The target is a bacterial tRNA (guanine-N(7)-)-methyltransferase. Its binding site consists mainly of a helix near the amino terminus and another helical stretch much later in the chain, with neighboring loop and strand residues.

Target sequence: MDSRETAPSPERNKQPILEVLARVLPPRGLVLEIGSGTGQHVAHFARALPALTFQPSEMDVERHASIEAWVAEGNLSNVKPPLAIDVTKHPWPVSAADAVVCINVIHISPWEATLALMAGAGRILPAGGVLVTYGPYMRGGAHTSQSNDAFDASLRARNPLWGVRDMDKVAEVAGNEGLALEKAVPMPANNFTLVWRKPHP

The binder is a nanobody, numbered sequentially rather than by an antibody convention.

Starting sequence: QVQLQESGGGLVQAGGSLRLSCAASAALSSFVHVGWYRQAPGKERAAAAAASDGGNTWAADSVKGRFTISRDNAKNTVYLQMNSLKPEDTAVYYCAAGAEYYEGFDYWGQGTQVTVSS

The predicted pose of the binder on its target:
Amino acid sequence: MDSRETAPSPERNKQPILEVLARVLPPRGLVLEIGSGTGQHVAHFARALPALTFQPSEMDVERHASIEAWVAEGNLSNVKPPLAIDVTKHPWPVSAADAVVCINVIHISPWEATLALMAGAGRILPAGGVLVTYGPYMRGGAHTSQSNDAFDASLRARNPLWGVRDMDKVAEVAGNEGLALEKAVPMPANNFTLVWRKPHP
Amino acid sequence: QVQLQESGGGLVQAGGSLRLSCAASAALSSFVHVGWYRQAPGKERAAAAAASDGGNTWAADSVKGRFTISRDNAKNTVYLQMNSLKPEDTAVYYCAAGAEYYEGFDYWGQGTQVTVSS
């Protein structure tokens, strides 16, 4: 049986996200993915960027078979086995990575997960390293599209600790951990890919 | 591929009521959230109402108390009950559904026109 799970949003966003990653990720090294979900993203990225090694992670271990199935279907040799990482549990089982990628996690988690993500990324990235986050964001206290109001409300109805976050407030938290917002790249469906950089000394 | 089809739109006098229906080609239990959006002429598409798989509902301030979203899992149908209609409610209404909470609604209907005359 094919264990690959699919979701519609990774199929829509994997290529636009890849185009940003190709410009901002280092040419070689280890990329940690937080919240790998079905594995559609990491498989797509690893196929396109063979000089990088990808470390998927997903705290829901039920999803690991899907991640492995996507990697196996692609015959990908540059993807490590998935880890079970709860972003809020420090230290992470990965102590160093050249980049961190985190897609559609910040708004589907408590605010504490954003704090922990920034702290963990700040700790494991080298000078010049990058954290890339993707999802819907508010800007200046307002949604960037009226269509996000219902989505944000649906998130909070599912879990009152979830919600679309303001990129200015995320930037404050990132700054406390030595990460600066370098780019906010508009994406389809009123989403953003945010590029956070750990500066060179 | 999931299909959503709206029906029940039309012309109605101000103060009147309409009930929109959205038939889904997949079981409603496969969606984590459903919603109704509307787009008035020259305006951006905006959310009117939404419901989560936990049963909680939301309505935009402009329609709160007048519009109610509901679902009938046995009929694979999402409803929007619209009461006390006003001319500013004139819009194309779209049904939406999402299979995951990742980044909004994944599936959209073709839309149904609601016109509220004064």
């Amino acid at each position: 049986m094919d264990s690959r799970e699919t979701a519609p949003s990774p199929e829509r966003n994997k290529q636009p996200i890849l185009e940003v990653l190709a410009r901002v990720l280092p040419p070689r090294g280890l990329v940690l993915e937080i919240g790998s979900g079905t594995g559609q993203h990491v498989a797509h990225f690893a196929r396109a960027l063979p000089a990088l090694t990808f470390q998927p992670s997903e705290m829901d271990v039920e999803r690991h078979a899907s991640i492995e199935a996507w990697v196996a279907e692609g015959n990908l040799s540059n993807v490590k086995p998935p880890l079970a990482i709860d972003v809020t549990k420090h230290p992470w089982p990965v102590s160093a990575a050249d980049a961190v990628v985190c897609i559609n996690v910040i708004h589907i988690s408590p605010w504490e997960a954003t704090l922990a993500l920034m702290a963990g990324a700040g700790r494991i990235l080298p000078a010049g390293g990058v954290l890339v986050t993707y999802g819907p964001y508010m800007r200046g206290g307002a949604h960037t599209s009226q269509s996000n109001d219902a989505f944000d409300a649906s998130l909070r109805a599912r879990n009152p600790l979830w919600g679309v976050r303001d990129m200015d407030k995320v930037a404050e938290v990132a700054g406390n951990e030595g990460l600066a917002l370098e780019k906010a790249v508009p994406m389809p469906a009123n989403n953003f890919t945010l590029v956070w950089r750990k500066p060179h000394p | 591929q999931v299909q959503l089809q709206e029906s029940g739109g039309g012309l109605v006098q101000a103060g009147g009521s309409l009930r929109l229906s959205c038939a889904a080609s997949a079981a409603l239990s496969s969606f984590v959230h459903v919603g109704w959006y509307r787009q008035a002429p020259g305006k951006e598409r905006a959310a009117a109402a939404a419901a989560s798989d936990g049963g909680n509902t939301w309505a935009a301030d402009s329609v709160k108390g007048r519009f109610t979203i509901s679902r009938d899992n046995a009929k694979n149908t999402v409803y929007l009950q619209m009461n006390s209609l006003k001319p500013e409610d004139t819009a194309v209404y779209y049904c939406a559904a999402g299979a995951e909470y990742y980044e909004g609604f994944d599936y959209w209907g073709q839309g149904t026109q609601v016109t509220v005359s004064s």

All structures and changes in binding described here come from calculation, not experiment. Each trial is built on and compared with the reference, the best design so far.

Initially, the binder's CDR1 and CDR2 loops and part of its framework lie along the target helix around Ala150 to Ala157. CDR3 spans the site, with Tyr101 against target Arg158, and Glu103 and Asp106 paired with target Arg12.

Trial 1 combines G54N, E100D, Y102E and D106E, and predicted binding is improved. Unlike glycine, Asn54 in CDR2 reaches target Arg158 and hydrogen-bonds to its backbone. Binder positions 100 and 102 exchange their links to target Arg63 for hydrogen bonds to Ser9, while Glu106 preserves the salt bridge to target Arg12. The new polar contacts plausibly help, although their contributions cannot be separated. This design becomes the reference.

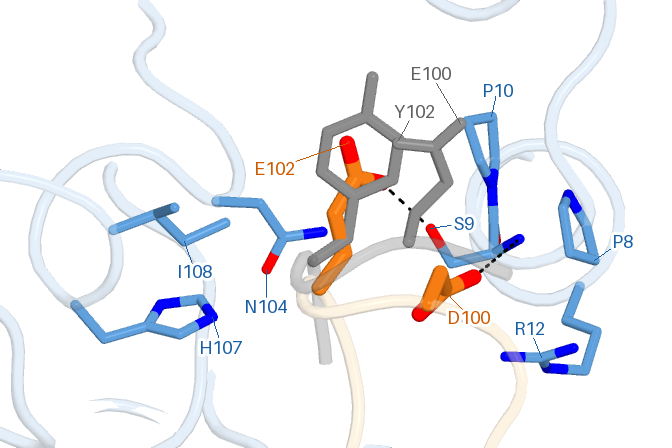
Y102E and E100D near target Ser9, Asn104 and His107, with old side chains gray, new ones orange and target residues blue. Here and below, any dashes link polar atoms that lie close in one sampled model; a bond that most other predictions lack is treated as absent in the text.

Trial 2, H33F in CDR1, is disfavored by the calculation. Phenylalanine meets target Phe151 and Ser154 just as histidine does, but framework Tyr37 loses its hold on target Ser147. A more hydrophobic ring of similar size apparently offers no advantage on this partly polar surface, and His33 stays.

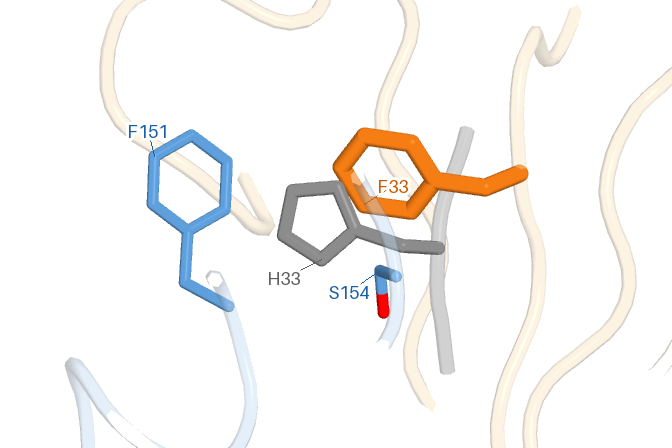
H33F beside target Phe151 and Ser154.

Trial 3 makes Y101E, E102D, G104A and F105L in CDR3, a set predicted to be neutral. Glu101 trades aromatic packing against target Leu155, Arg158 and Trp162 for a salt bridge to Arg158. Asp102 loses target Ser9 and Ile108, and Leu105 loses target Phe151, whereas Ala104 settles against target Ser147 and Phe151. Gains and losses may cancel, and the reference is unchanged.

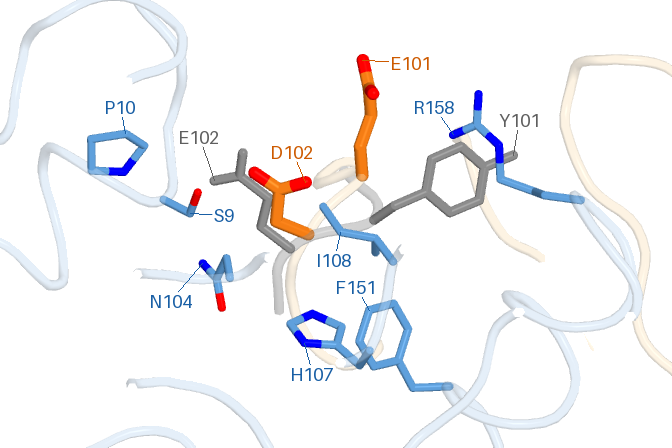
E102D and Y101E with target Ser9, His107 and Arg158.

In trial 4, H33W and S52A are predicted to be advantageous. The large indole of Trp33 retains target Phe151 and Ser154 and extends to Leu155 and Arg158. In CDR2, Ala52 keeps contact with target Arg158 but not Ala157. Broader coverage of the helix is a reasonable explanation, though neither substitution is tested alone. Both are carried forward.

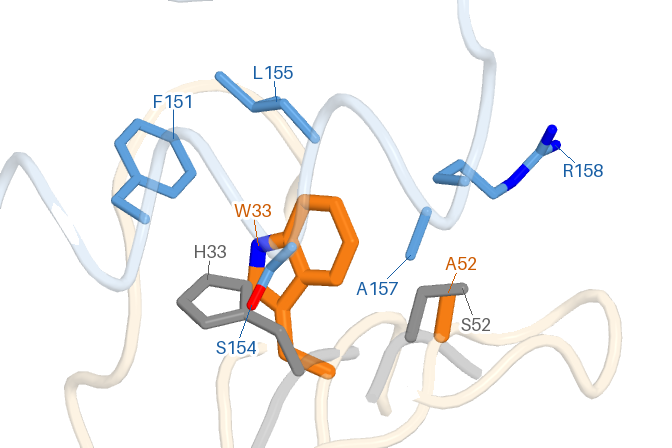
H33W and S52A against target Phe151, Ser154, Leu155 and Arg158.

Trial 5 introduces D53R, D100E, Y101F and E106S, and predicted binding is reduced. Arg53 abolishes a salt bridge to target Arg158 and puts a like charge nearby, while Phe101 no longer contacts target Trp162. Ser106 gives up its bridge to target Arg12, although Glu100 forms one instead. Poorer charge pairing may contribute, and the set is discarded.

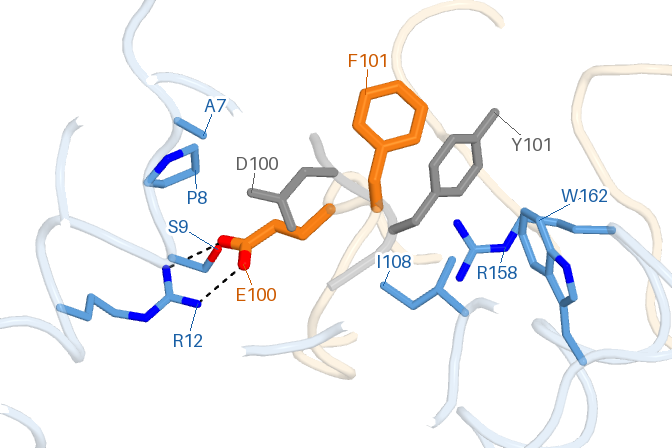
Y101F and D100E with target Pro8, Arg12, Arg158 and Trp162.

With W33H, N56T, E102D and E106D, the design in trial 6 is less likely to bind, by the model. His33 gains a hydrogen bond to target Ser154 but no longer reaches Leu155 or Arg158. Thr56 and Asp102 lose hydrogen bonds to target Ala157 and Asn104, respectively. These losses presumably outweigh the gains, and the reference stands.

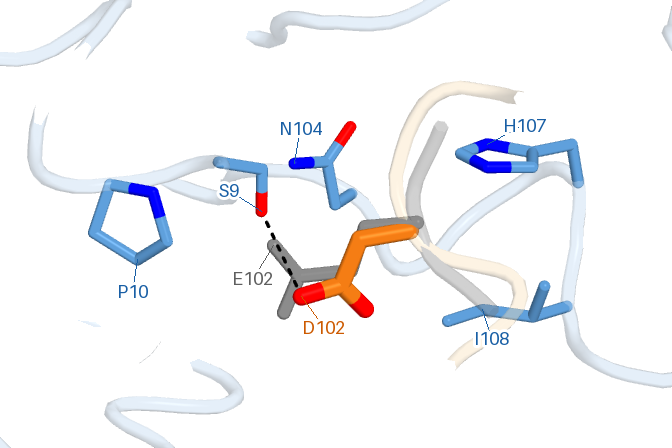
E102D near target Ser9, Asn104 and His107.

Trial 7 pairs D53E with F105S and is predicted to be strongly deleterious. Glu53 still bridges to target Arg158, and Ser105 gains a hydrogen bond to target Arg12. Nearby, binder Glu102 pairs with that arginine, losing its hydrogen bond to target Ser9 and its contact with target Asn104. The substituted residues' own contacts do not explain the penalty, though removing an aromatic ring might unsettle CDR3. Neither change is kept.

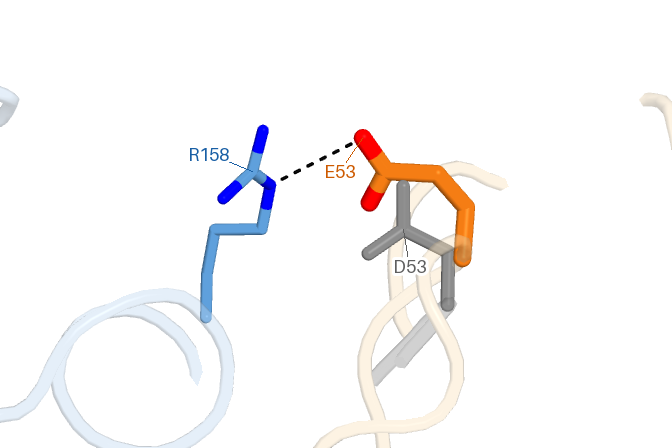
D53E beside target Arg158.

The substitutions of trial 8, W33H, N54G, Y101E and E102F, are heavily disfavored by the calculation. Binder positions 33 and 54 both release target Arg158, and although Glu101 forms a salt bridge to it, binder Asp53 loses its own. Phe102 cannot supply glutamate's side-chain hydrogen bonds to target Ser9 and Asn104. Both ends of the site seem to suffer, and the variant is dropped.

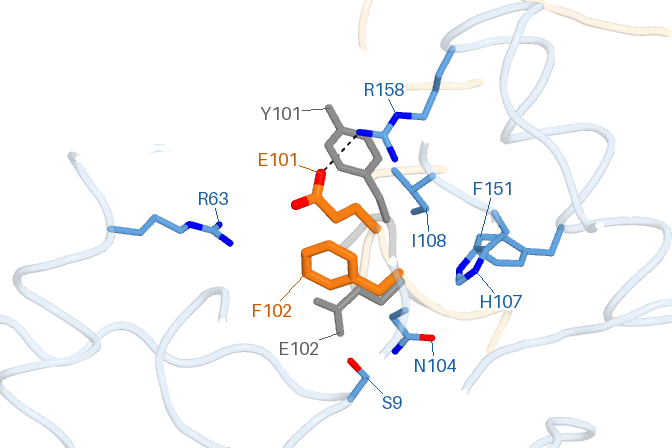
E102F and Y101E with target Ser9, Asn104, Ile108 and Arg158.

Trial 9 makes N56T, D100H, E102Y and E103F, and predicted binding is greatly reduced. The calculation cannot place this binder reliably, so its new contacts are unknown. In the reference, which is retained, the replaced acidic residues engage target Ser9, Arg12, Asn13 and Asn104. Bulky rings are probably poor substitutes for carboxylates against so polar a patch.

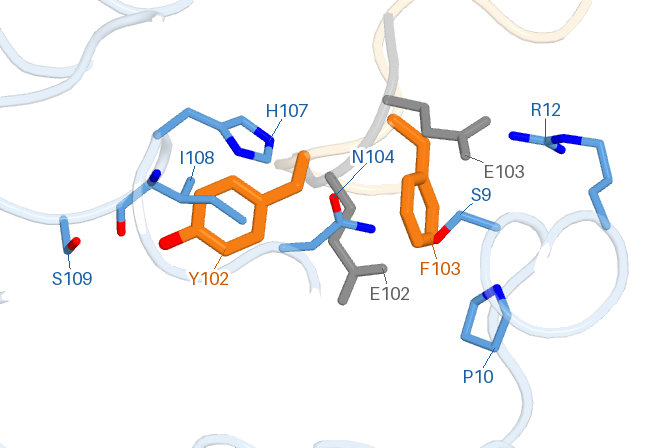
E102Y and E103F, superimposed on the reference pose, near target Ser9, Arg12 and His107.

In trial 10, D53G, N56D, A99D and Y107T are predicted to be severely damaging. Gly53 forfeits the salt bridge to target Arg158, and Asp56 only grazes target Ala157, where asparagine bonds to the backbone. Binder position 107 makes no lasting contact in either form. Asp99 gains a bridge to target Arg12, which apparently cannot compensate for the loosening of CDR2. The reference stays.

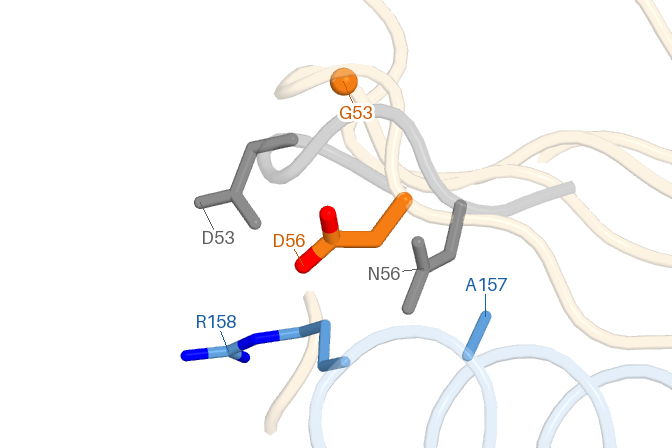
N56D and D53G beside target Ala157 and Arg158.

Trial 11 tests G104A alone, and it is predicted to be beneficial. Glycine scarcely reaches target Phe151, whereas alanine rests against it. Binder Trp33 loses that contact, and binder Glu103 gains a hydrogen bond to target Asn191. The methyl group may fill a small gap and restrain the loop. Ala104 joins the reference, showing that a neutral set such as trial 3 can contain a useful substitution.

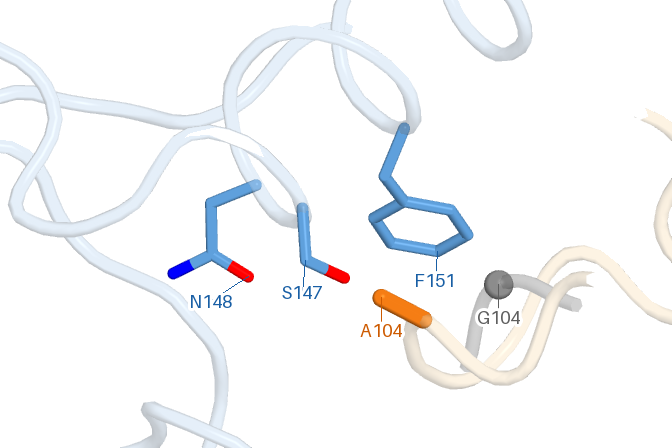
G104A with target Ser147, Asn148 and Phe151.

After W33L in trial 12, the design is much less likely to bind, by the model. Leucine keeps target Ser154 and even regains Phe151, but in CDR2, Ala50, Ala52 and Asn56 lose contacts with target Ala153, Ala157 and Arg158. Tryptophan, which is retained, may therefore matter partly for how its bulk seats the neighboring loop.

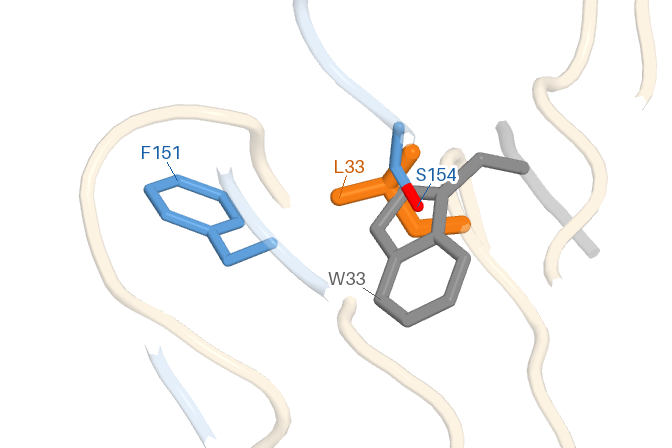
W33L against target Phe151 and Ser154.

Trial 13 combines W33H and A104P, which the calculation strongly disfavors. His33 adds contact with target Phe151 and a hydrogen bond to Ser154, and Pro104 touches Phe151 as alanine does. However, CDR2 contacts shift again, with binder Ala50 leaving target Ala153 and binder Trp58 leaving target Arg156. The missing indole, proline's rigid backbone or both could be responsible, and neither substitution is adopted.

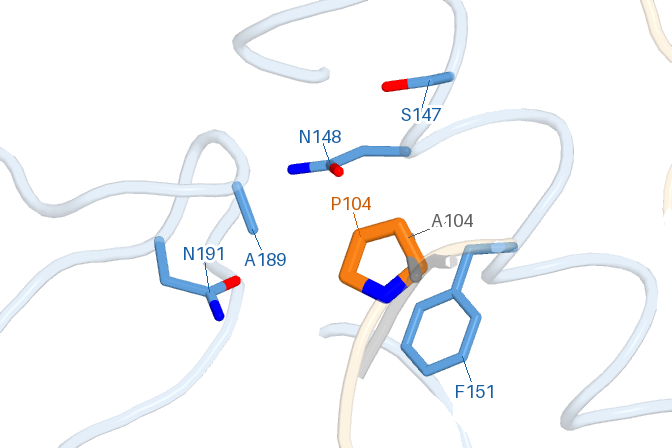
A104P near target Ser147, Phe151 and Asn191.

Trial 14, Y101L, is favored by the calculation. Tyrosine lies against target Ser154, Leu155, Arg158 and Trp162, while leucine keeps only Arg158. Binder Ala104 gains contact with target Ser147. The contacts do not readily explain the result, though a smaller nonpolar side chain might let CDR3 settle more comfortably. Leu101 is carried forward.

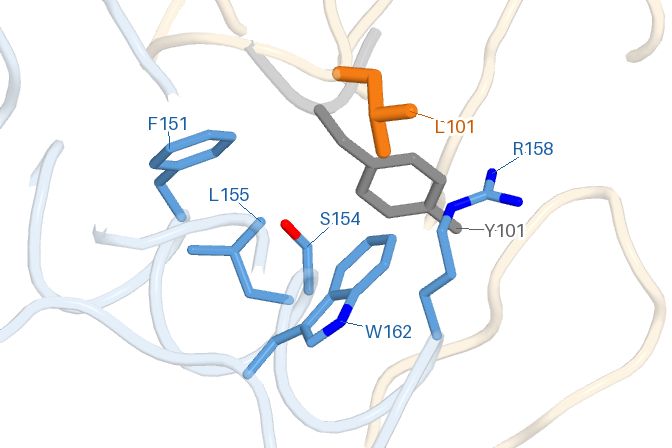
Y101L with target Ser154, Leu155, Arg158 and Trp162.

Trial 15 introduces N56G, F105Y and E106D, and predicted binding is improved. Gly56 gives up a hydrogen bond to the backbone of target Arg158. Tyr105 lies against target Arg12 and Asp106 bonds to target Ser147, as their predecessors do. No new interaction accounts for the gain, and all three substitutions enter the reference together.

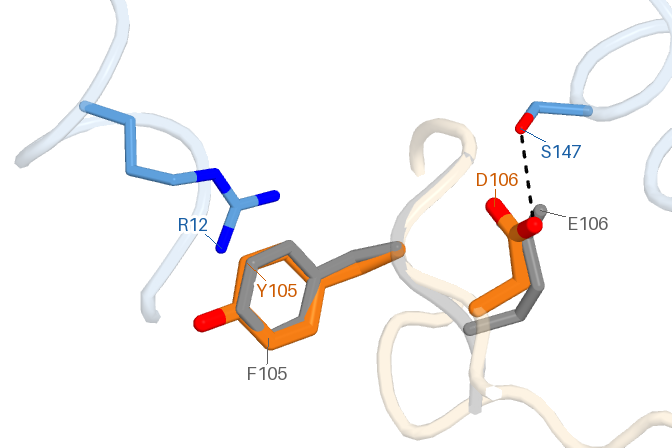
E106D and F105Y beside target Arg12 and Ser147.

In trial 16, E103D is predicted to be deleterious. Aspartate keeps the salt bridge to target Arg12 and the contacts with Ser9 and Asn191, but loses hydrogen bonds to target Asn13, Asn104 and Tyr134. Since the charge is the same, the likely cause is reach: the side chain is one methylene shorter. Glu103 is retained.

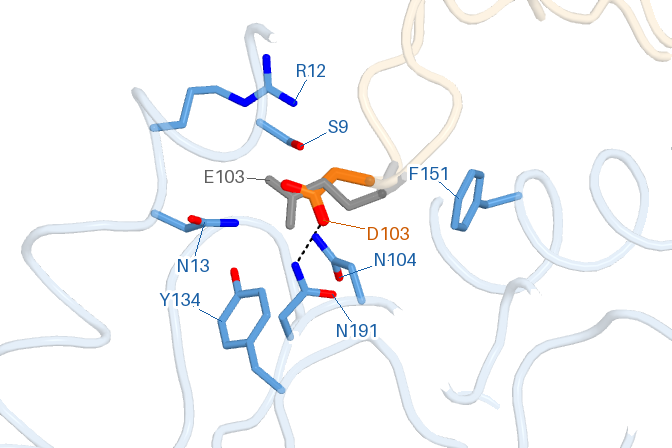
E103D among target Arg12, Asn13, Asn104, Tyr134 and Asn191.

The best design is that of trial 15, predicted to bind far better than the start. It carries H33W, S52A, G54N, N56G, E100D, Y101L, Y102E, G104A and F105Y, with position 106 back at its original aspartate.

Final sequence: QVQLQESGGGLVQAGGSLRLSCAASAALSSFVWVGWYRQAPGKERAAAAAAADNGGTWAADSVKGRFTISRDNAKNTVYLQMNSLKPEDTAVYYCAAGADLEEAYDYWGQGTQVTVSS

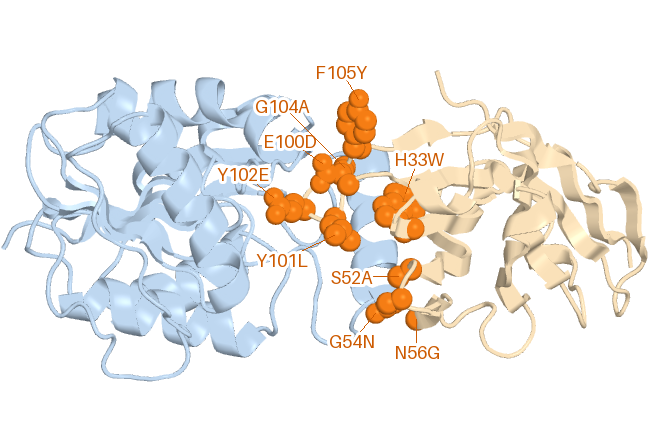
The final complex, with the target pale blue, the binder pale orange and side chains that differ from the start as orange spheres.

The predictions favor a binder that meets target Arg12 and Arg158 with acidic side chains. In CDR3, Glu103 has the length to pair with Arg12 and reach the polar residues around it, supported by Asp100 and Glu102 at target Ser9 and by an aromatic residue at binder position 105. In CDR2, Asp53 and Asn54 hold the side chain and backbone of target Arg158. Along the later helix, the preferred binder residues are a large tryptophan at 33, a small alanine at 104 against target Phe151, and leucine rather than tyrosine at 101.

The predictions argue against smaller residues at binder position 33 and against shortening Glu103. Less certainly, because the evidence comes from combined substitutions, they disfavor replacing Asp53, exchanging the CDR3 acids for rings, and placing proline at 104 or serine at 105.